Editing a nanobody against a GGDEF domain-containing protein

The target is a GGDEF domain-containing protein from Liquorilactobacillus nagelii.

Target sequence: MMIDLDNFKRVNDQFGHLEGNHLLQAFAKKLRLYFEVRYHEKVRVFRFGGEEFCIVLKGVTIDDAYATIWEFEELLKKEDYLTTGGQSVVISFSGGIARADPENNIHEAIRNADAAVYLAKSNGRAQIICPDCSID

Starting nanobody, numbered sequentially along the chain: EVQLVESGGGLVQPGGSLRLSCTASGMTGDFLVMGWYRQAPGNQRELAATIFGNGATYYADSVKGRFTISRDKNTVYLQMNSLKPEDTAVYYCHLLIRDDGGPRLDYWGQGTQVTVSS

Structure prediction before any mutation:
């Protein structure tokens, strides 16, 4: 699973790079805790790039992964990020989910999830694209 | 220098069919997705259909079951069946690539007009 923060450059432009880094750290902590509490050793969360995160789930169905990230998205909508100066910032993200072959197909799954994130951003952001999911 | 060559489009009656094609040339990186966005007058551009490098497909709900995307090498085809007046838009071919360790790079066709009118 891949996720990108929406409009992160605007946060850096408006509040500076130090505040942007604090936002990234706060988001990463929430994301990691949410998934690790649920999946324990079955999950690994990585920072893939500047505002990009990768979530690898083992022994979890693609539909369960979809449901979990959707629930996290809803949780995130209920709480704004508070800047160090006390200003409230709305955080959203775009996500992409791809099935990985349990053998040696992790790179292809990452490529497909990355493409799905890009489609989510191009389709209006703040959404999750899962080509292999059975339920929308 | 990546180039996208689109063809197809035109005027059809409701319930009619059209087939769009787009050929990519000059690629140096891996193919992430290739597909079609559309933009109706006064609206934002929206994803219609796309195909992934592994052959997986994705469709907007508004076209699901009516549109079929397919691939032959560096050419993608969009078969549009049971066309409705709300399908009237400019359709843009889209290509997304990402070299190893590089940024995402997207390329767009010039657009082709599809008009569904009685």
């Amino acid at each position: 699973m891949m996720i990108d923060l929406d409009n992160f450059k605007r946060v850096n432009d408006q509040f500076g790079h130090l505040e942007g880094n604090h936002l990234l750290q706060a988001f990463a902590k929430k994301l990691r805790l949410y998934f690790e509490v649920r999946y324990h050793e079955k999950v690994r969360v990585f920072r893939f790039g500047g505002e990009e995160f990768c979530i690898v789930l083992k022994g979890v169905t693609i539909d369960d992964a979809y449901a979990t990230i959707w629930e996290f998205e809803e949780l995130l909508k209920k709480e704004d990020y508070l800047t160090t100066g006390g200003q409230s910032v709305v955080i959203s993200f775009s996500g992409g989910i791809a099935r990985a072959d349990p053998e040696n197909n992790i790179h292809e799954a990452i490529r497909n999830a990355d493409a799905a994130v890009y489609l989510a951003k191009s389709n209006g952001r703040a959404q999750i694209i899962c080509p292999d999911c059975s339920i929308d | 220098e990546v180039q996208l060559v689109e063809s197809g489009g035109g005027l059809v009656q409701p319930g009619g069919s059209l087939r769009l094609s787009c050929t990519a040339s000059g690629m140096t990186g891996d193919f992430l997705v290739m597909g079609w966005y559309r933009q109706a007058p006064g609206n934002q551009r929206e994803l219609a259909a796309t195909i992934f490098g592994n052959g997986a497909t994705y469709y907007a709900d508004s076209v699901k079951g009516r549109f079929t995307i397919s691939r032959d090498k560096n050419t993608v085809y969009l078969q549009m069946n049971s066309l409705k007046p709300e399908d009237t838009a400019v359709y843009y071919c889209h290509l997304l690539i990402r070299d190893d360790g590089g940024p995402r790079l997207d390329y767009w066709g010039q657009g082709t007009q599809v008009t569904v009118s009685s």

All structures and binding outcomes here are computed predictions, not measurements.

1. Q: The starting nanobody is the first parent, the design a variant is built on and compared with. How do the binder edits L32D, Y58P and L96Y fare?
A: Predicted binding is weaker. In the parent, L32 rests against target R111, Y58 against target I129, and L96 against target A115 and Y118. The variant has no reliable modelled position, so its contacts are unknown. A new charge, a proline or a bulkier ring could each disturb this packing.

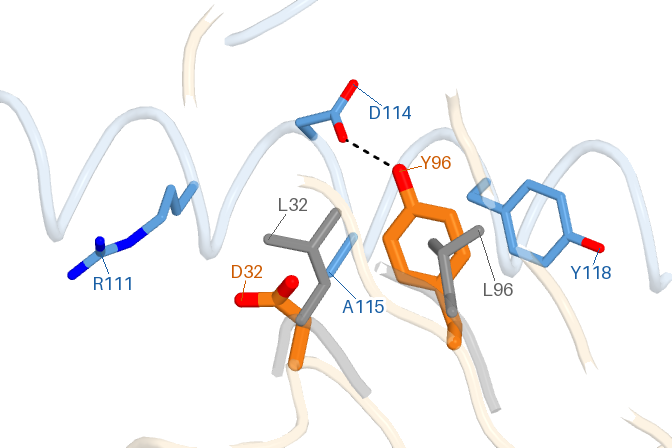
L96Y and L32D beside target R111, D114, A115 and Y118, with old side chains gray, new ones orange and target residues blue. The close-ups each come from a single predicted structure, whose polar contacts are dashed; the discussion ignores those that don't recur across predictions.

2. Q: What follows from F31M, Y58Q and R104S?
A: The trio is predicted to impair binding. Binder F31 only grazes target R111, but R104 forms salt bridges with target E52 and D114 and lies against target Y118. The new contacts are uncertain. Serine cannot supply that positive charge, although losing the Y58 ring may also matter.

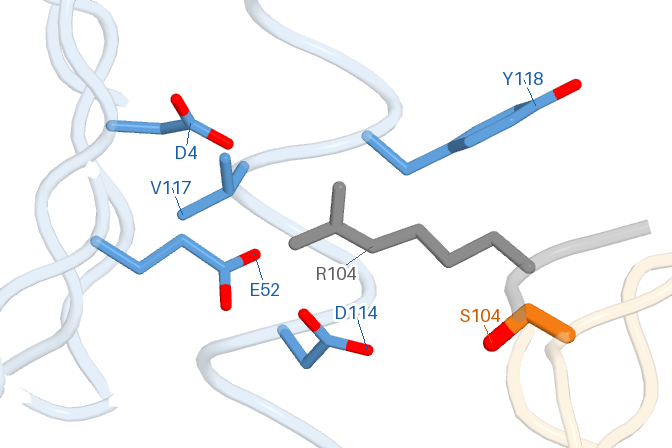
R104S with target E52, D114 and Y118.

3. Q: What do T50R and R98N do together?
A: Predicted binding weakens, and the variant cannot be placed with confidence. In the parent, T50 touches target L119, while R98 forms a salt bridge with target D114. A long, charged arginine may fit poorly beside leucine, and asparagine gives up the charge pairing, but neither effect is isolated.

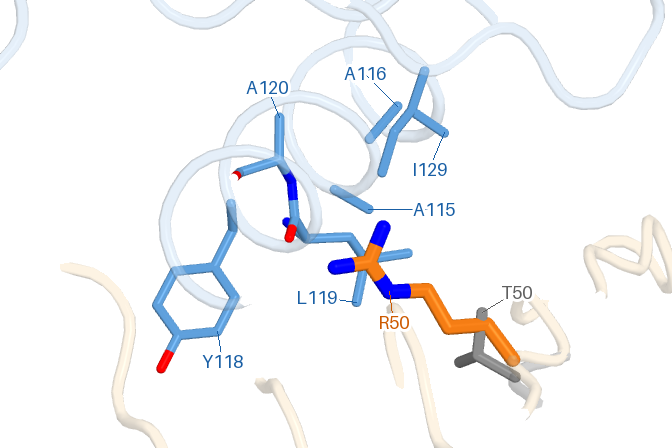
T50R, overlaid on the parent's pose, among target A115, Y118, L119 and I129.

4. Q: How does a variant with Y58Q, L96K and R98L compare?
A: Its predicted binding is weaker. The edits replace the binder's partners for target I129, A115, Y118 and D114, and no dependable arrangement emerges. One plausible cost is putting a charged lysine where L96 covers nonpolar surface.

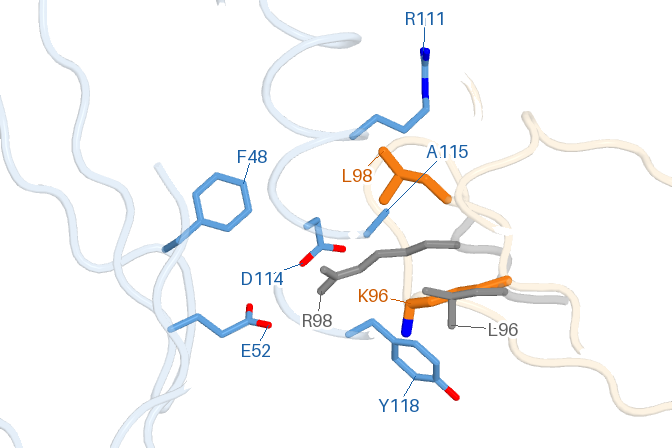
L96K and R98L near target R111, D114, A115 and Y118.

5. Q: What is the effect of T57F with D106L?
A: These edits are predicted to impair binding. Binder T57 hardly reaches target P131, whereas D106 both touches target Y118 and hydrogen-bonds to it. The variant's contacts are unresolved, but a leucine side chain cannot make that bond, which may contribute.

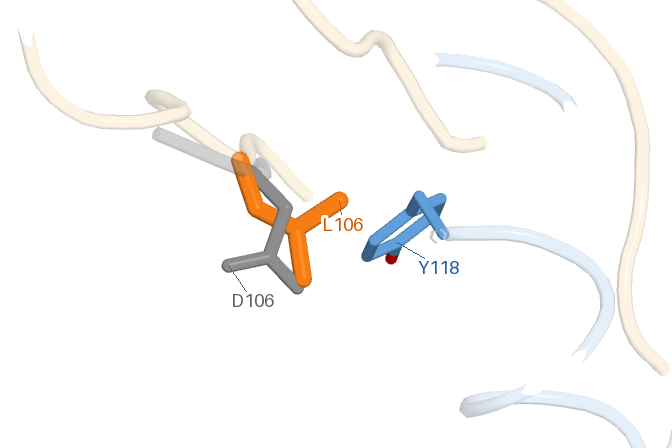
D106L next to target Y118.

6. Q: What happens with A56R, P103Q and R104P?
A: Predicted binding is weaker, with no trustworthy pose. In the parent, A56 brushes target D132 and P103 has no lasting contact. R104P is the natural suspect, since it removes the charge that pairs with target E52 and D114 and constrains the CDR3 backbone, though it is not tested alone.

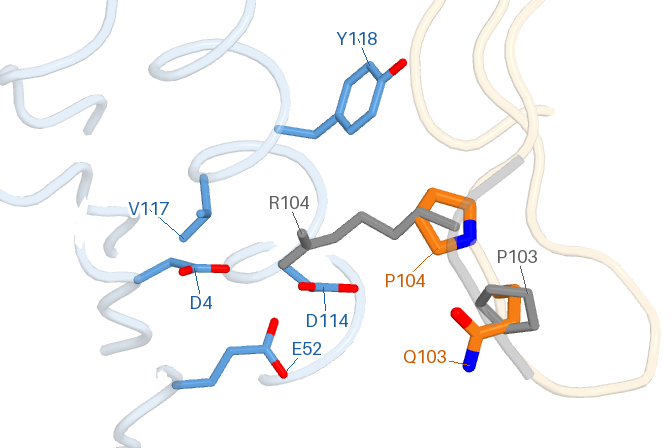
R104P and P103Q with target E52, D114 and Y118.

7. Q: How does the pair L96W and R98I fare?
A: It is predicted to impair binding. Tryptophan may crowd the spot where binder L96 meets target A115 and Y118, and isoleucine cannot keep the salt bridge to target D114. The variant's placement is uncertain, and either edit could be responsible.

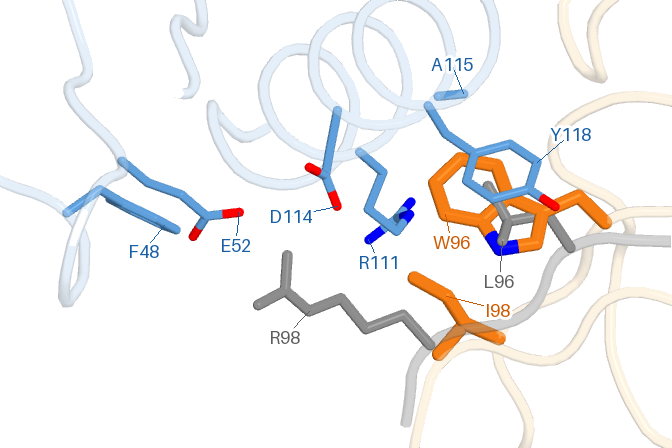
L96W and R98I beside target R111, D114, A115 and Y118.

8. Q: What does L96W do alone?
A: Predicted binding is weaker. This edit is enough to leave the nanobody without a reliable pose. The surface formed by target A115 and Y118 apparently suits leucine better than a broad, rigid ring, even though both are hydrophobic.

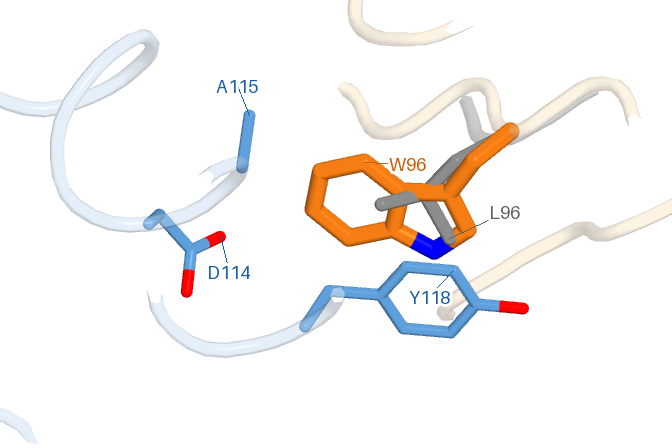
L96W with target D114, A115 and Y118.

9. Q: What does R104K do alone?
A: Predicted binding is much stronger, and this variant becomes the parent. K104 keeps the salt bridge to target D114 and the packing against target Y118, but not the bridge to target E52. Elsewhere, binder T57 gains backbone hydrogen bonds with target D132, while binder H94 loses its packing with Y118. Lysine's smaller charged tip may let the nanobody settle more favorably.

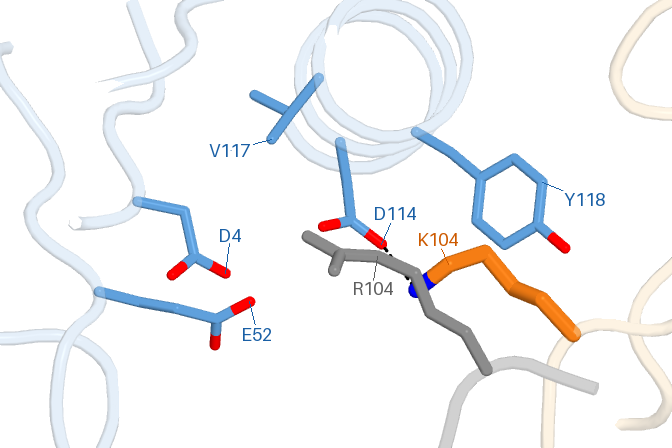
R104K near target E52, D114 and Y118.

10. Q: With K104 in place, what comes of F52S and L96R?
A: They are predicted to impair binding greatly. The parent's F52 nestles among target N112, A115, A116, L119 and P131, and its L96 meets target A115 and Y118. No new contacts can be trusted, but a small polar serine and a charged arginine probably both suit this largely nonpolar patch poorly.

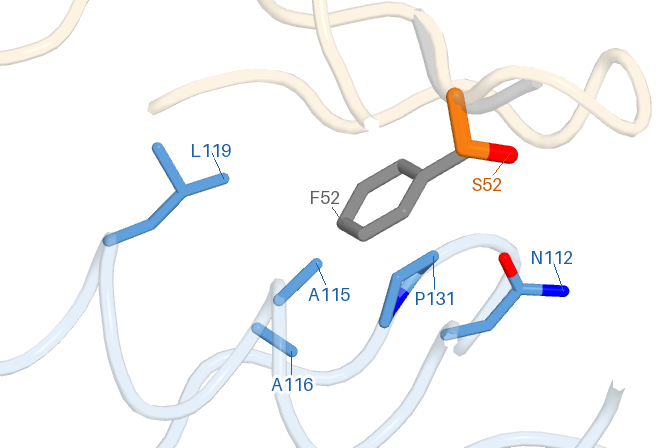
F52S, overlaid on the parent's pose, with target N112, A115, A116, L119 and P131.

11. Q: How do D30S and F52R fare?
A: Predicted binding is far weaker, and the variant's position is unsettled. Binder D30 only skims target R111, so the likelier cause is trading the well-packed F52 ring for a charged chain. The paired edits leave that unproven.

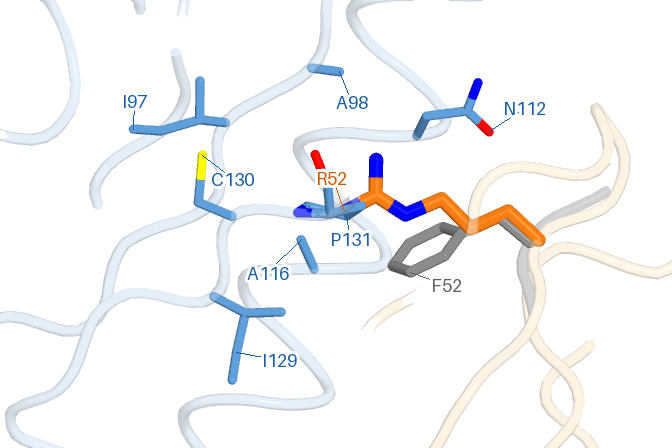
F52R, overlaid on the parent's pose, near target N112, A116, I129 and P131.

12. Q: What results from L32I, T50S and L96G?
A: Much weaker predicted binding results, without a dependable pose. In the parent, L32 touches target R111, T50 target L119, and L96 target A115 and Y118. The first two edits are conservative, whereas glycine removes a whole side chain and may leave a gap.

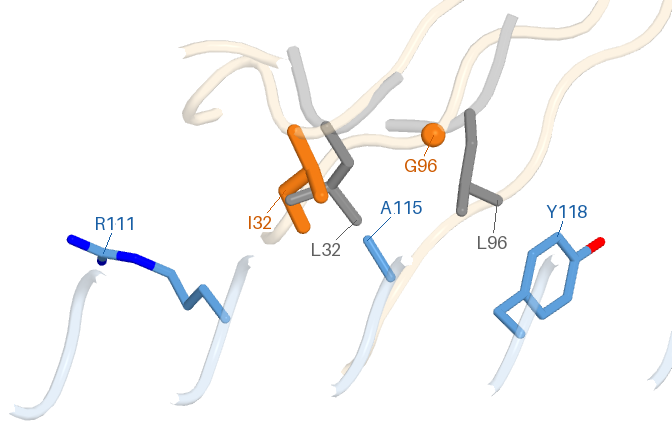
L32I and L96G with target R111, A115 and Y118.

13. Q: What about T50S, G53A and P103E?
A: Together they are predicted to improve binding, and all three pass into the new parent. S50 has less contact with target L119 than threonine does, A53 just reaches target N112, and E103, like the proline, makes no steady contact. Binder F52 also loses its packing against N112. These contacts do not explain the gain.

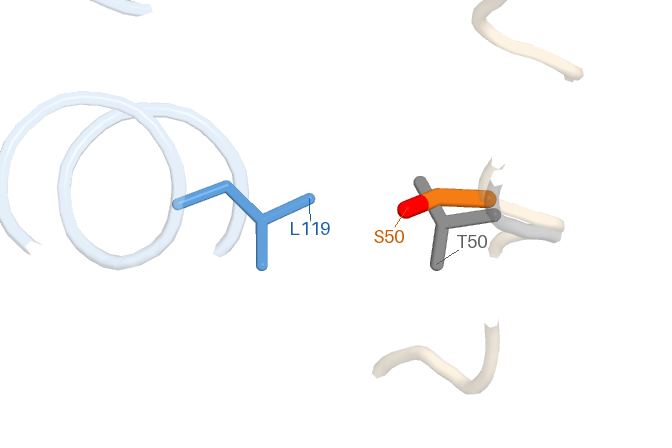
T50S beside target L119.

14. Q: How does the design respond to F52L and Y58W?
A: Predicted binding becomes far weaker. The parent's F52 fits against target A115, A116, L119 and P131, and its Y58 against target I129, while the variant cannot be reliably positioned. Both replacements are hydrophobic, suggesting that shape matters at one or both sites.

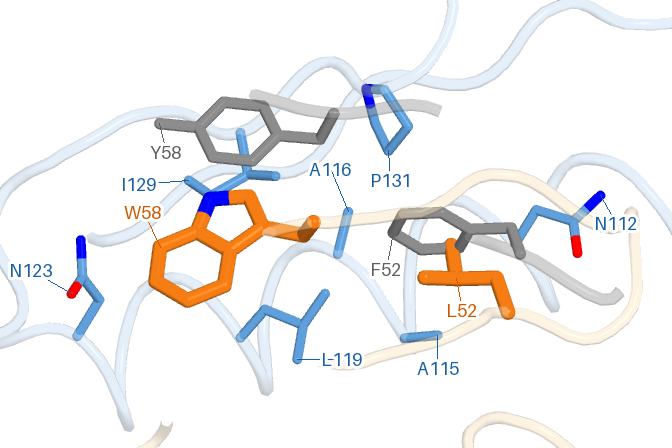
F52L and Y58W among target A115, A116, L119, I129 and P131.

15. Q: What do V33A, A56R and K104P bring?
A: The set is predicted to impair binding severely. Binder A33 retains little of valine's contact with target L119. R56, replacing an alanine that scarcely meets the target, gains packing and a salt bridge with target D132 but sits near the like-charged target R99. P104 still touches target Y118 but loses the bridge to target D114. That loss and the repulsion may outweigh the new bridge.

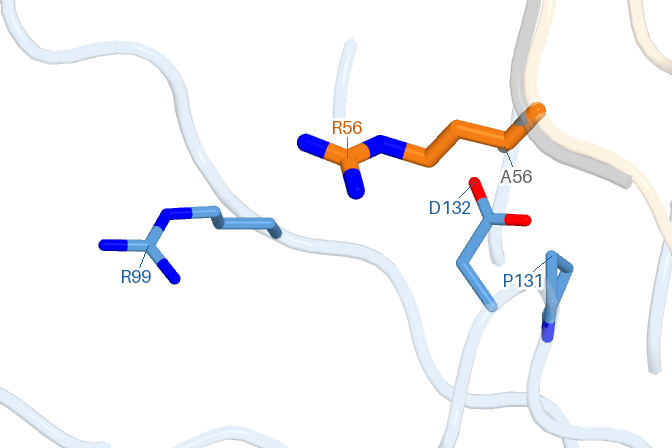
A56R with target R99, P131 and D132.

16. Q: What happens when V33A accompanies R98V?
A: Predicted binding is stronger, making this the parent. Before the edit, binder R98 no longer bridges to target D114 and instead lies against the positively charged target R111. V98 only grazes R111, and A33 only grazes target L119. Binder D30 gains a salt bridge with R111, while binder L32 and A56 gain packing against target A115 and P131, respectively. Relief of charge repulsion is plausible, though neither edit is isolated. The earlier R98 replacements involve other companion edits and a parent with the D114 bridge, which may explain the difference.

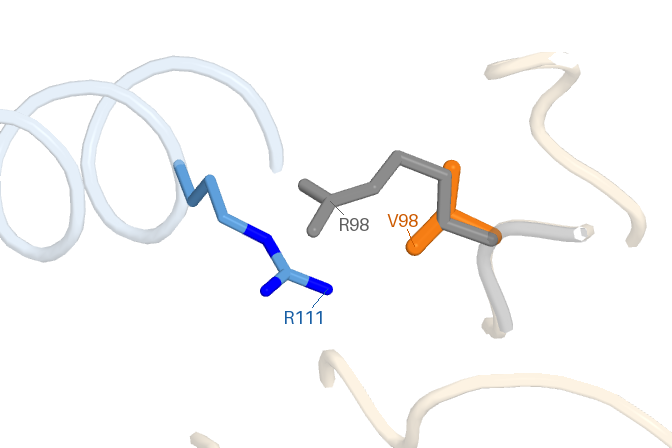
R98V next to target R111.

17. Q: What is the effect of T57R?
A: Predicted binding is about the same, so the parent stays. R57 keeps the backbone hydrogen bonds with target D132 but loses the one from threonine's side chain. This suggests that the position works mainly through its backbone.

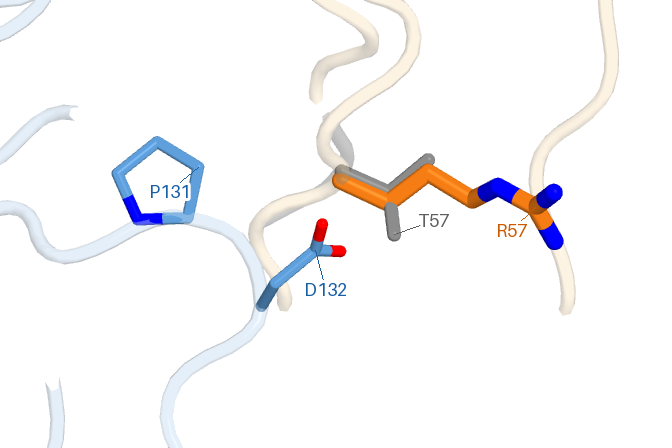
T57R beside target P131 and D132.

The best design is variant 16, which carries V33A, T50S, G53A, R98V, P103E and R104K. Its predicted binding is much stronger than the starting nanobody's, and its interface is modelled with confidence.

Final sequence: EVQLVESGGGLVQPGGSLRLSCTASGMTGDFLAMGWYRQAPGNQRELAASIFANGATYYADSVKGRFTISRDKNTVYLQMNSLKPEDTAVYYCHLLIVDDGGEKLDYWGQGTQVTVSS

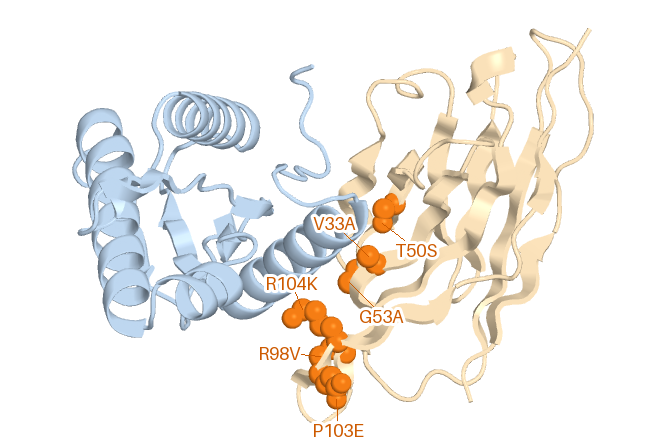
The final complex, with the target pale blue, the binder pale orange and side chains that differ from the start as orange spheres.

The predictions favor a closely fitted hydrophobic center: an aromatic F52 against target A115, A116, L119 and P131, and a medium-sized L96 against target A115 and Y118. Binder Y58 adds a ring against target I129. Every variant altering these positions has weaker predicted binding, though only L96W is tested alone.

Around that center, they favor lysine at binder position 104 for target D114, a hydrogen-bonding D106 for target Y118, and an acidic D30 for target R111. The backbone at binder position 57 bonds to target D132, while framework residues Y37, L47 and K64 meet target S122, N123 and D136, respectively.

The predictions argue against charge or large size changes at binder positions 52 and 96, against losing the positive charge at 104, and, more tentatively, against placing positive side chains beside target R99 or R111.